Designing a minibinder against an HTH rpiR-type domain-containing protein

The target, from Lachnospiraceae: MLLEKLQEHKNFTAHEKDVAEYILSHLDQISELSAGELAKASYTSKATVVRLSQKLGLNGFQDLKITLTAEINQKSGSINCLQTSR

The starting binder: SDARVERLMNEFEIPIPEELYSPKAVELFKKYMRRMVLAKTKAEKERIKEEFKREIKKVASPEDAFDFMNEIEDFREVVVKDDAAMAAAANQ

Predicted starting complex, target first:
Amino acid sequence: MLLEKLQEHKNFTAHEKDVAEYILSHLDQISELSAGELAKASYTSKATVVRLSQKLGLNGFQDLKITLTAEINQKSGSINCLQTSR
Amino acid sequence: SDARVERLMNEFEIPIPEELYSPKAVELFKKYMRRMVLAKTKAEKERIKEEFKREIKKVASPEDAFDFMNEIEDFREVVVKDDAAMAAAANQ
């Protein structure tokens, strides 16, 4: 799971960890950010954002956003089903 | 030596999107990456990193220079970690 990989920091450099921690702290906002915007917000580089995405086995930052959003929605949907119905 | 330089640079360079940065800045970064791998001590690697940070400001926009200064710091970590791994293997 992508969230678990972001939490593990397996073989991440210091700046790759910074990107991962920003993503984990701002999960609801990531889909709205470009790679450049994420880099600026995390005080890293566009190259670091792309490199992290590739280390996670993904095809760049757009693929990361799609995969992450799908994973969050799956967890949120499961929690919503347990607590309330819409 | 040359194989190690190629391995470390290729593994790190692949995610640098050359279309996002000027060719002059990319060429300078590659030159300093090679020097970083070939440096014999941590003190030399630190000096090379600081020299690069000064030189990249001369050839890149402030935004791109900031990106490359982050990249050289991360690459220094990669090289130092590889040095430690090689030293540990040599002690076996």

The site comprises target residues F12 to E16 and Y43 to R51, both running from loop into helix. The binder faces it with helix 4, the end of helix 1 and the loop that follows. Residues belong to the binder unless marked as the target's. All structures and effects here are computed, and none has been checked in the laboratory. Each candidate is compared with the parent sequence, the best design up to that point.

1. What does I14->E/E77->M do to the starting binder? Predicted binding is much weaker, and the model cannot place the candidate reliably. Loop residue I14 only grazes target Q54, while E77 in helix 4 hydrogen-bonds to the backbone of target A14. Methionine cannot keep that bond well, and glutamate puts a charge in a hydrophobic position, so either could be responsible.

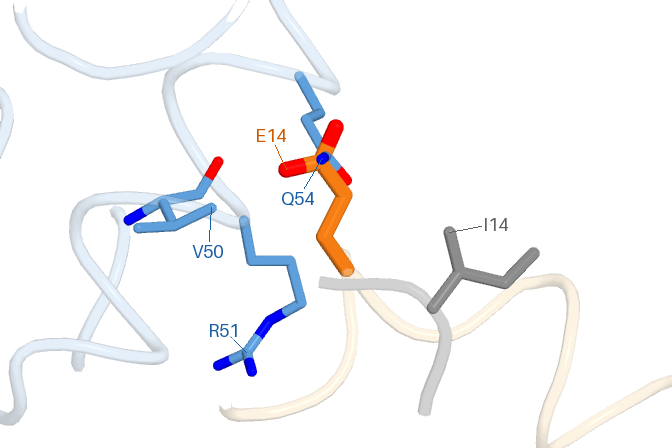
I14->E near target V50, R51 and Q54, laid onto the parent's pose, with the old side chain gray, the new one orange and target residues blue. In every panel, a dashed line is a polar contact in that particular model; the description keeps to bonds found in a majority of the models.

2. How does E63->N/D64->S in helix 4 fare? It is predicted to bind far more weakly, with no dependable placement. In the parent, E63 forms a salt bridge with target K40, and D64 forms one with target K46. Both replacements are neutral, which may cost the binder its attraction to these lysines.

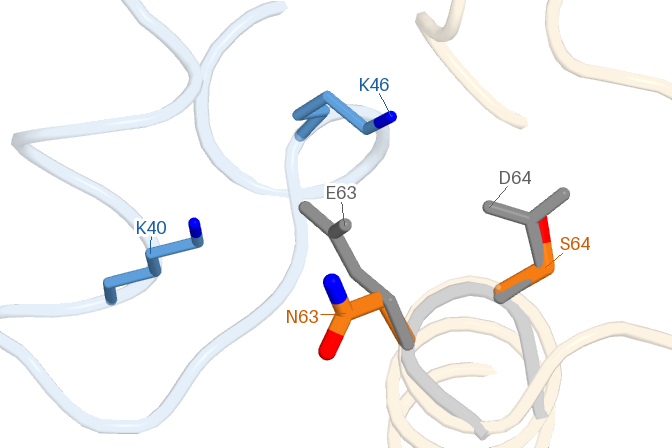
E63->N/D64->S by target K40 and K46, laid onto the parent's pose.

3. What happens with E6->R/V59->T? It comes out ahead in the prediction and becomes the parent sequence. Neither position, in helices 1 and 3 respectively, has a lasting target contact before or after. Elsewhere, P15 stops resting on target R51 and E73 on target H15. The contacts do not explain the gain.

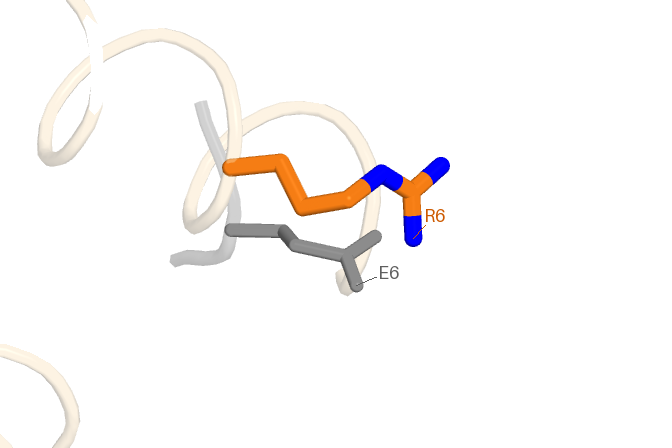
E6->R, with no target residue near enough to draw.

4. What about N70->K/A90->Q, both in helix 4? This candidate is predicted to bind more tightly and is carried forward. N70 hydrogen-bonds to target H15 and the backbone of target Y43. K70 keeps the backbone bond and still lies against target H15, giving up the hydrogen bond to it but adding packing on target T44. E73 now bonds to that histidine in place of D74, and D67 gains a salt bridge with target K46. Lysine's long stem and polar tip may suit this spot, though Q90, away from the target, could also contribute.

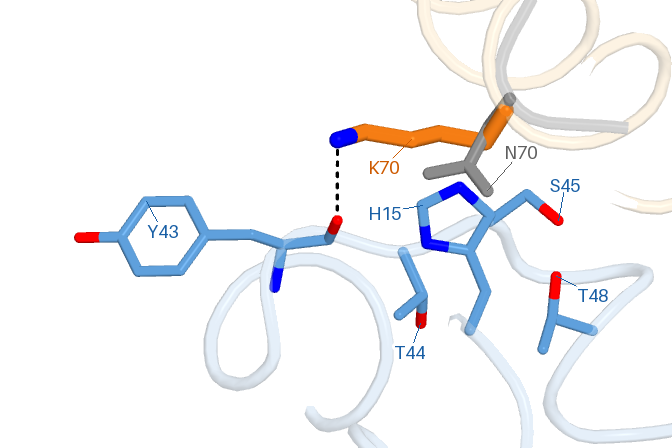
N70->K among target H15, Y43, T44, S45 and T48.

5. What is the effect of A3->E/E13->G/A25->G? Predicted binding is about the same, so the parent stays. These positions, in helix 1, the loop and helix 2, make no consistent contact with the target in either form.

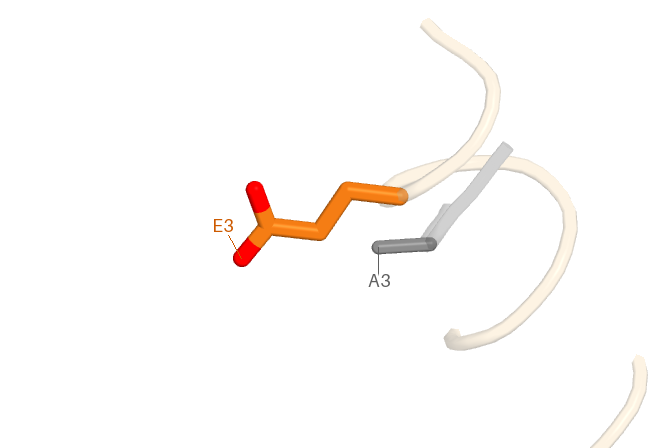
A3->E, with no target residue within drawing range.

6. Where does P15->K/E77->L land? It comes out roughly level in the prediction and is not kept. P15 rests on target V50, whereas K15 only brushes target V50 and Q54. L77 gives up glutamate's packing on target T13 and its bond to the backbone of target A14. New contacts, including F12 against target T13 and a salt bridge from D64 to target K46, may compensate. The E77 bond therefore looks dispensable here.

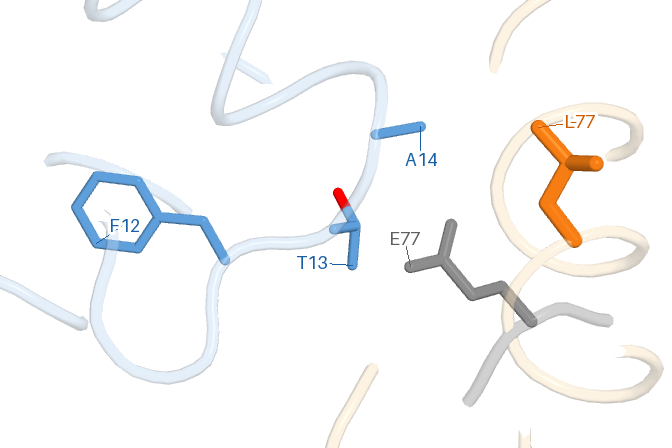
E77->L beside target F12, T13 and A14.

7. How does the loop respond to I14->L/P15->E? The pair is predicted to destabilize the complex. Neither I14 nor L14 holds a target contact. E15 loses proline's packing on target V50 and only skims target Q54, which E13 now lies against. Since lysine at 15 also loses that packing without a net penalty, the negative charge or the change at 14 may matter more.

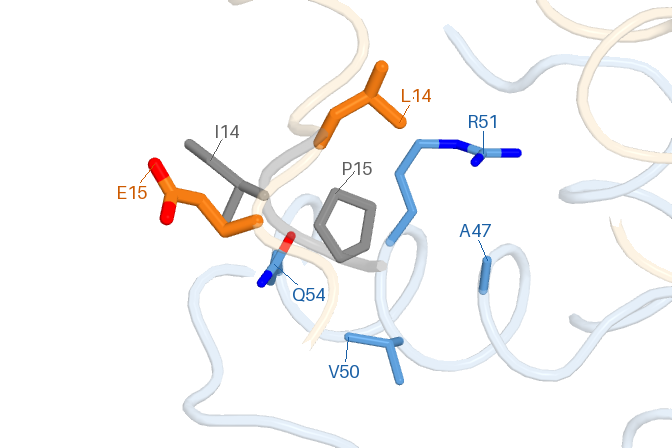
I14->L/P15->E near target A47, V50, R51 and Q54.

8. What follows from Y21->I/D67->E/K70->L? The candidate falls far behind in the prediction, and its position on the target is uncertain. In the parent, Y21 lies across target K46 and A47 and bonds to the latter's backbone. D67 engages both the backbone and the charge of target K46, while K70 bonds to the backbone of target Y43. Isoleucine and leucine side chains cannot hydrogen-bond, and glutamate shifts the acid outward, so all three mutations are suspects.

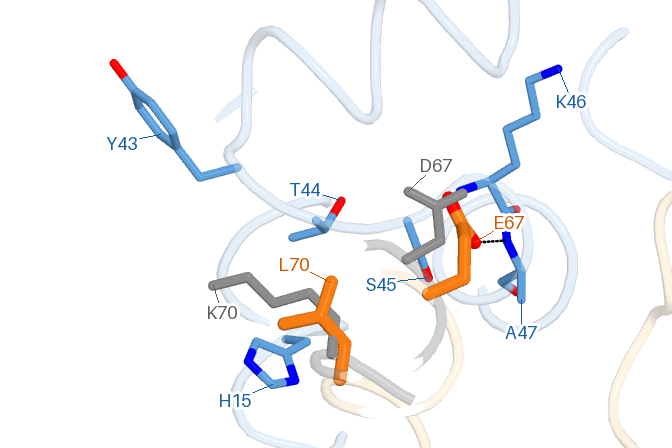
D67->E/K70->L alongside target H15 and Y43 to A47.

9. How does E11->L/E71->N compare? Predicted binding is much weaker. E11 in helix 1, although near the like charge of target E16, forms a salt bridge with target K55 that leucine loses. E71 in helix 4 hydrogen-bonds to target S45 and T48, packs on target A47 and pairs with target R51. The shorter, neutral N71 retains only the bond to target S45. Y21 and D67 also lose their bonds to the target backbone, suggesting a wider loosening.

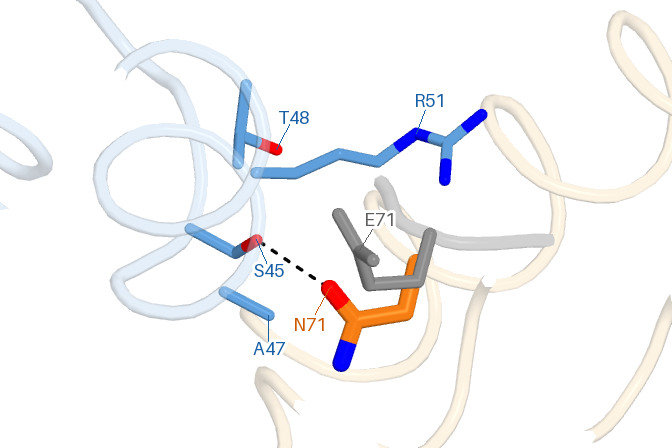
E71->N facing target S45, A47, T48 and R51.

10. What does P17->F/E19->Q/M86->E bring? Predicted binding hardly changes, and the parent is retained. Unlike proline, F17 reaches from the loop to target A47, while positions 19 and 86 remain out of contact. I16 settles against target R51 and Q54, and E13 against target R51, but D67 loses its salt bridge with target K46. These shifts may cancel out.

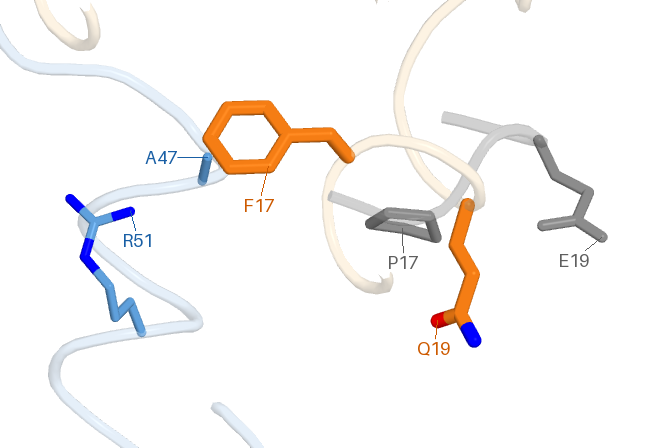
P17->F/E19->Q near target A47 and R51, with the old binder laid onto the new pose.

11. What happens when helix 1 carries E11->N/F12->V? The candidate is predicted to bind much more weakly. N11 loses the salt bridge with target K55, and V12 no longer reaches target R51, where the phenylalanine ring rests. Arginine stacks well against aromatic rings, so valine may be too small. Both candidates that replace E11 fare poorly, however, and the two losses cannot be separated.

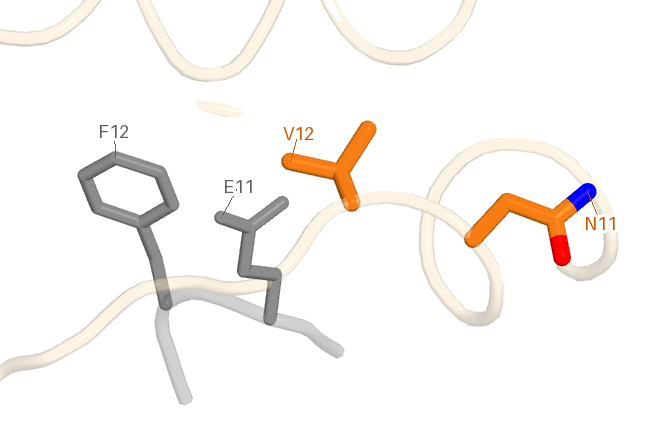
E11->N/F12->V, with the old binder laid onto the new pose and no target residue near enough to draw.

12. How does E13->L/P17->F/A25->G fare? It is predicted to stabilize the complex and becomes the parent sequence. F17 makes a contact with target A47 that proline lacks, and L20 joins it there, although E71 loses its bond to the backbone of target T48. Positions 13 and 25 stay clear of the target. Hydrophobic cover over the small alanine plausibly helps, but P17->F and A25->G each appear in an earlier neutral candidate, so the credit belongs to the combination.

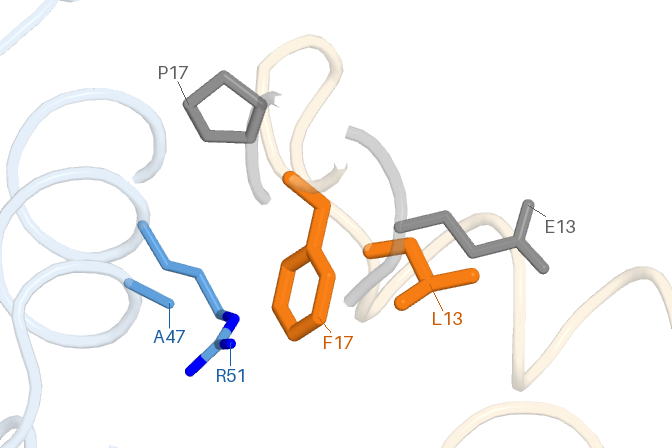
E13->L/P17->F near target A47 and R51.

13. What comes of F17->Y/D67->H/E73->K? Predicted binding is far weaker. Y17 stays on target A47 and adds a hydrogen bond to target R51. H67 still packs on target S45 but bonds to the backbone of target T44 instead of target K46, and Y21 loses its packing on that lysine. K73 touches target H15 without glutamate's hydrogen bond. Removing two acids may be costly against a site bearing lysine and arginine.

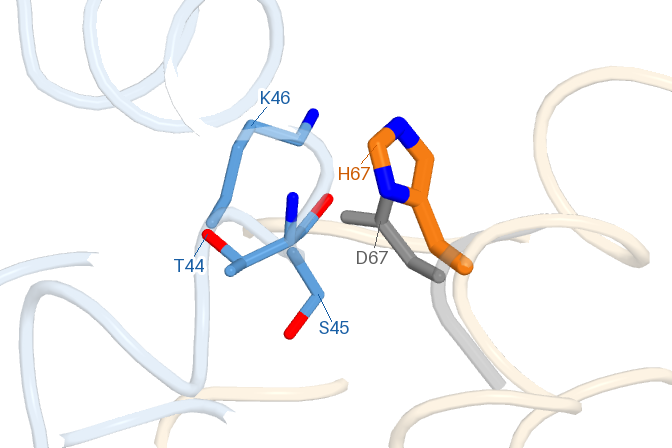
D67->H next to target T44, S45 and K46.

14. And I14->V/D67->H? It comes out far behind in the prediction, with no trustworthy arrangement of the complex. I14 has no regular target contact, whereas D67 packs on target S45 and bonds to the backbone of target K46. Aspartate is well suited to accepting a hydrogen bond from an exposed amide at the start of a helix. The recurrence of H67 points to that position, though an effect of V14 on the fold remains possible.

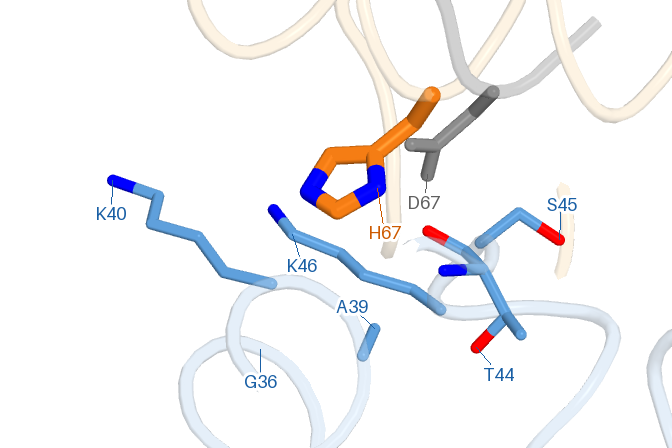
D67->H near target G36, A39, K40, T44, S45 and K46.

15. What does F12->W/K70->S do? It is predicted to bind more weakly. W12 keeps the packing on target R51 and adds a backbone hydrogen bond with it, plus contact with target T13. S70 hydrogen-bonds to target H15 but loses lysine's packing and its bond to the backbone of target Y43. D74 also lets go of target T13. Serine may be too short, or the larger ring may crowd D74.

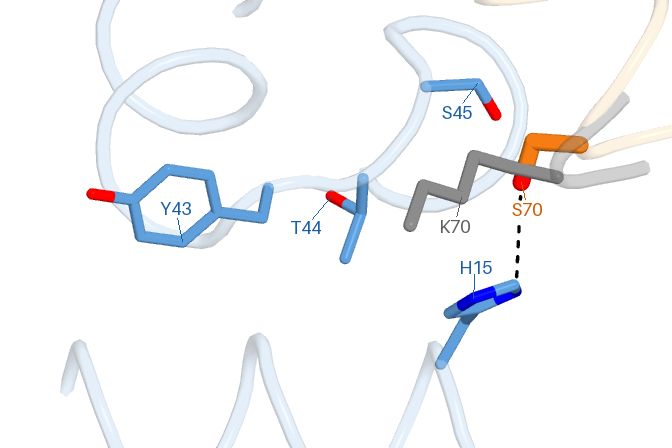
K70->S among target H15, Y43, T44 and S45.

16. Where does F12->W/K70->L/E71->S stand? It is predicted to destabilize the complex severely. W12 rests on target R51 as phenylalanine does. L70 packs on target H15, T44 and S45 but cannot bond to the backbone of target Y43. S71 merely brushes target S45 and A47, losing glutamate's hydrogen bonds and its salt bridge with target R51. Packing apparently cannot replace these polar links.

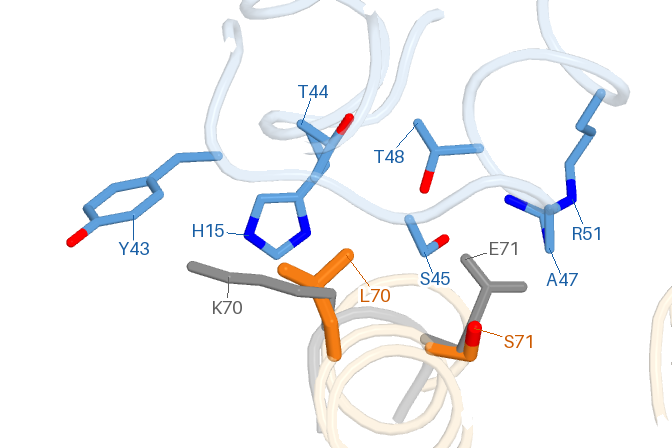
K70->L/E71->S facing target H15, Y43, T44, S45, A47, T48 and R51.

17. What is the result of E71->Q/E77->F? Predicted binding is much weaker, and the model settles on no convincing complex. Glutamine matches the reach of E71 but cannot form its salt bridge with target R51. Phenylalanine cannot make the bond from E77 to the backbone of target A14. Because leucine at 77 is tolerated in candidate 6, the lost charge at 71 is the likelier cause, although the ring's bulk may count too.

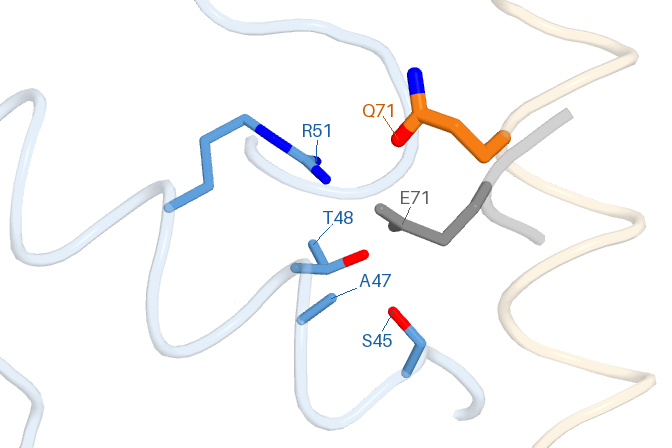
E71->Q by target S45, A47, T48 and R51, laid onto the parent's pose.

18. How does K70->M/D74->M in helix 4 perform? It falls far behind in the prediction. M70 keeps only the packing on target T44. D74, despite the nearby like charge of target E16, hydrogen-bonds to target T13 and the backbone of target H15, whereas M74 simply leans on the histidine. E71 and E73 lose their bonds to target T48 and H15 respectively, suggesting that these polar contacts support one another.

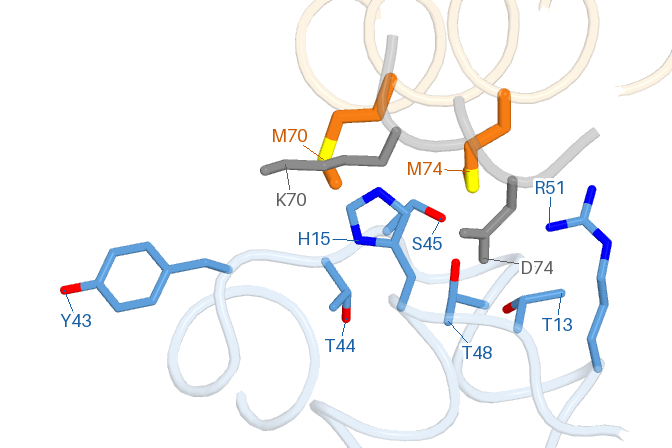
K70->M/D74->M near target T13, H15, Y43, T44, S45, T48 and R51.

19. What about Y21->F/F66->G/D74->E? The candidate is predicted to bind far more weakly and cannot be positioned with confidence. F21 lacks the hydroxyl that can bond to the backbone of target A47. G66 removes the ring resting on target Y43 and may loosen helix 4. E74 keeps its charge but may be too long for the bonds to target T13 and H15. Their separate effects are unknown.

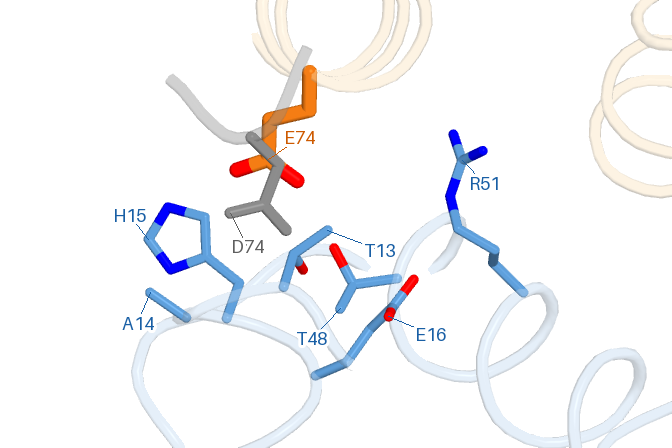
D74->E near target T13 to E16, T48 and R51, laid onto the parent's pose.

The best design is candidate 12, which carries E6->R/E13->L/P17->F/A25->G/V59->T/N70->K/A90->Q. It is predicted to bind much more tightly than the starting binder, with a confidently modelled interface.

Its sequence: SDARVRRLMNEFLIPIFEELYSPKGVELFKKYMRRMVLAKTKAEKERIKEEFKREIKKTASPEDAFDFMKEIEDFREVVVKDDAAMAAAQNQ

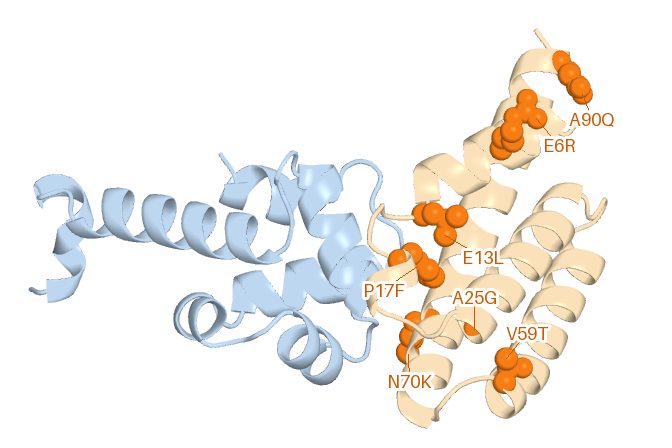
The whole final complex, with the target pale blue, the binder pale orange and side chains that differ from the start as orange spheres.

What does this target want from a binder? Every candidate combines mutations, so preferences at single positions are inferred. The predictions favor a row of acids on helix 4: aspartate at 67 for the backbone of target K46, glutamate at 71 for target S45, T48 and R51, and aspartate at 74 for target T13 and the backbone of target H15. Among them, a long lysine at 70 lies against target H15 and T44 and bonds to the backbone of target Y43, while E73 bonds to target H15.

Around this polar center, the predictions favor aromatic and hydrophobic side chains: F12 on target R51, I16 on target V50, F66 on target Y43, and F17, L20 and Y21 over target A47, with the tyrosine also bonding to its backbone. Positions 15 and 77 appear more forgiving.

The predictions disfavor candidates that neutralize or resize the acids at 67, 71 and 74, put a short or nonpolar residue at 70, or strip the rings from 12, 21 and 66. E11, E63, D64 and I14 also merit caution, since candidates replacing them fall behind even though they make no steady contact in the final interface.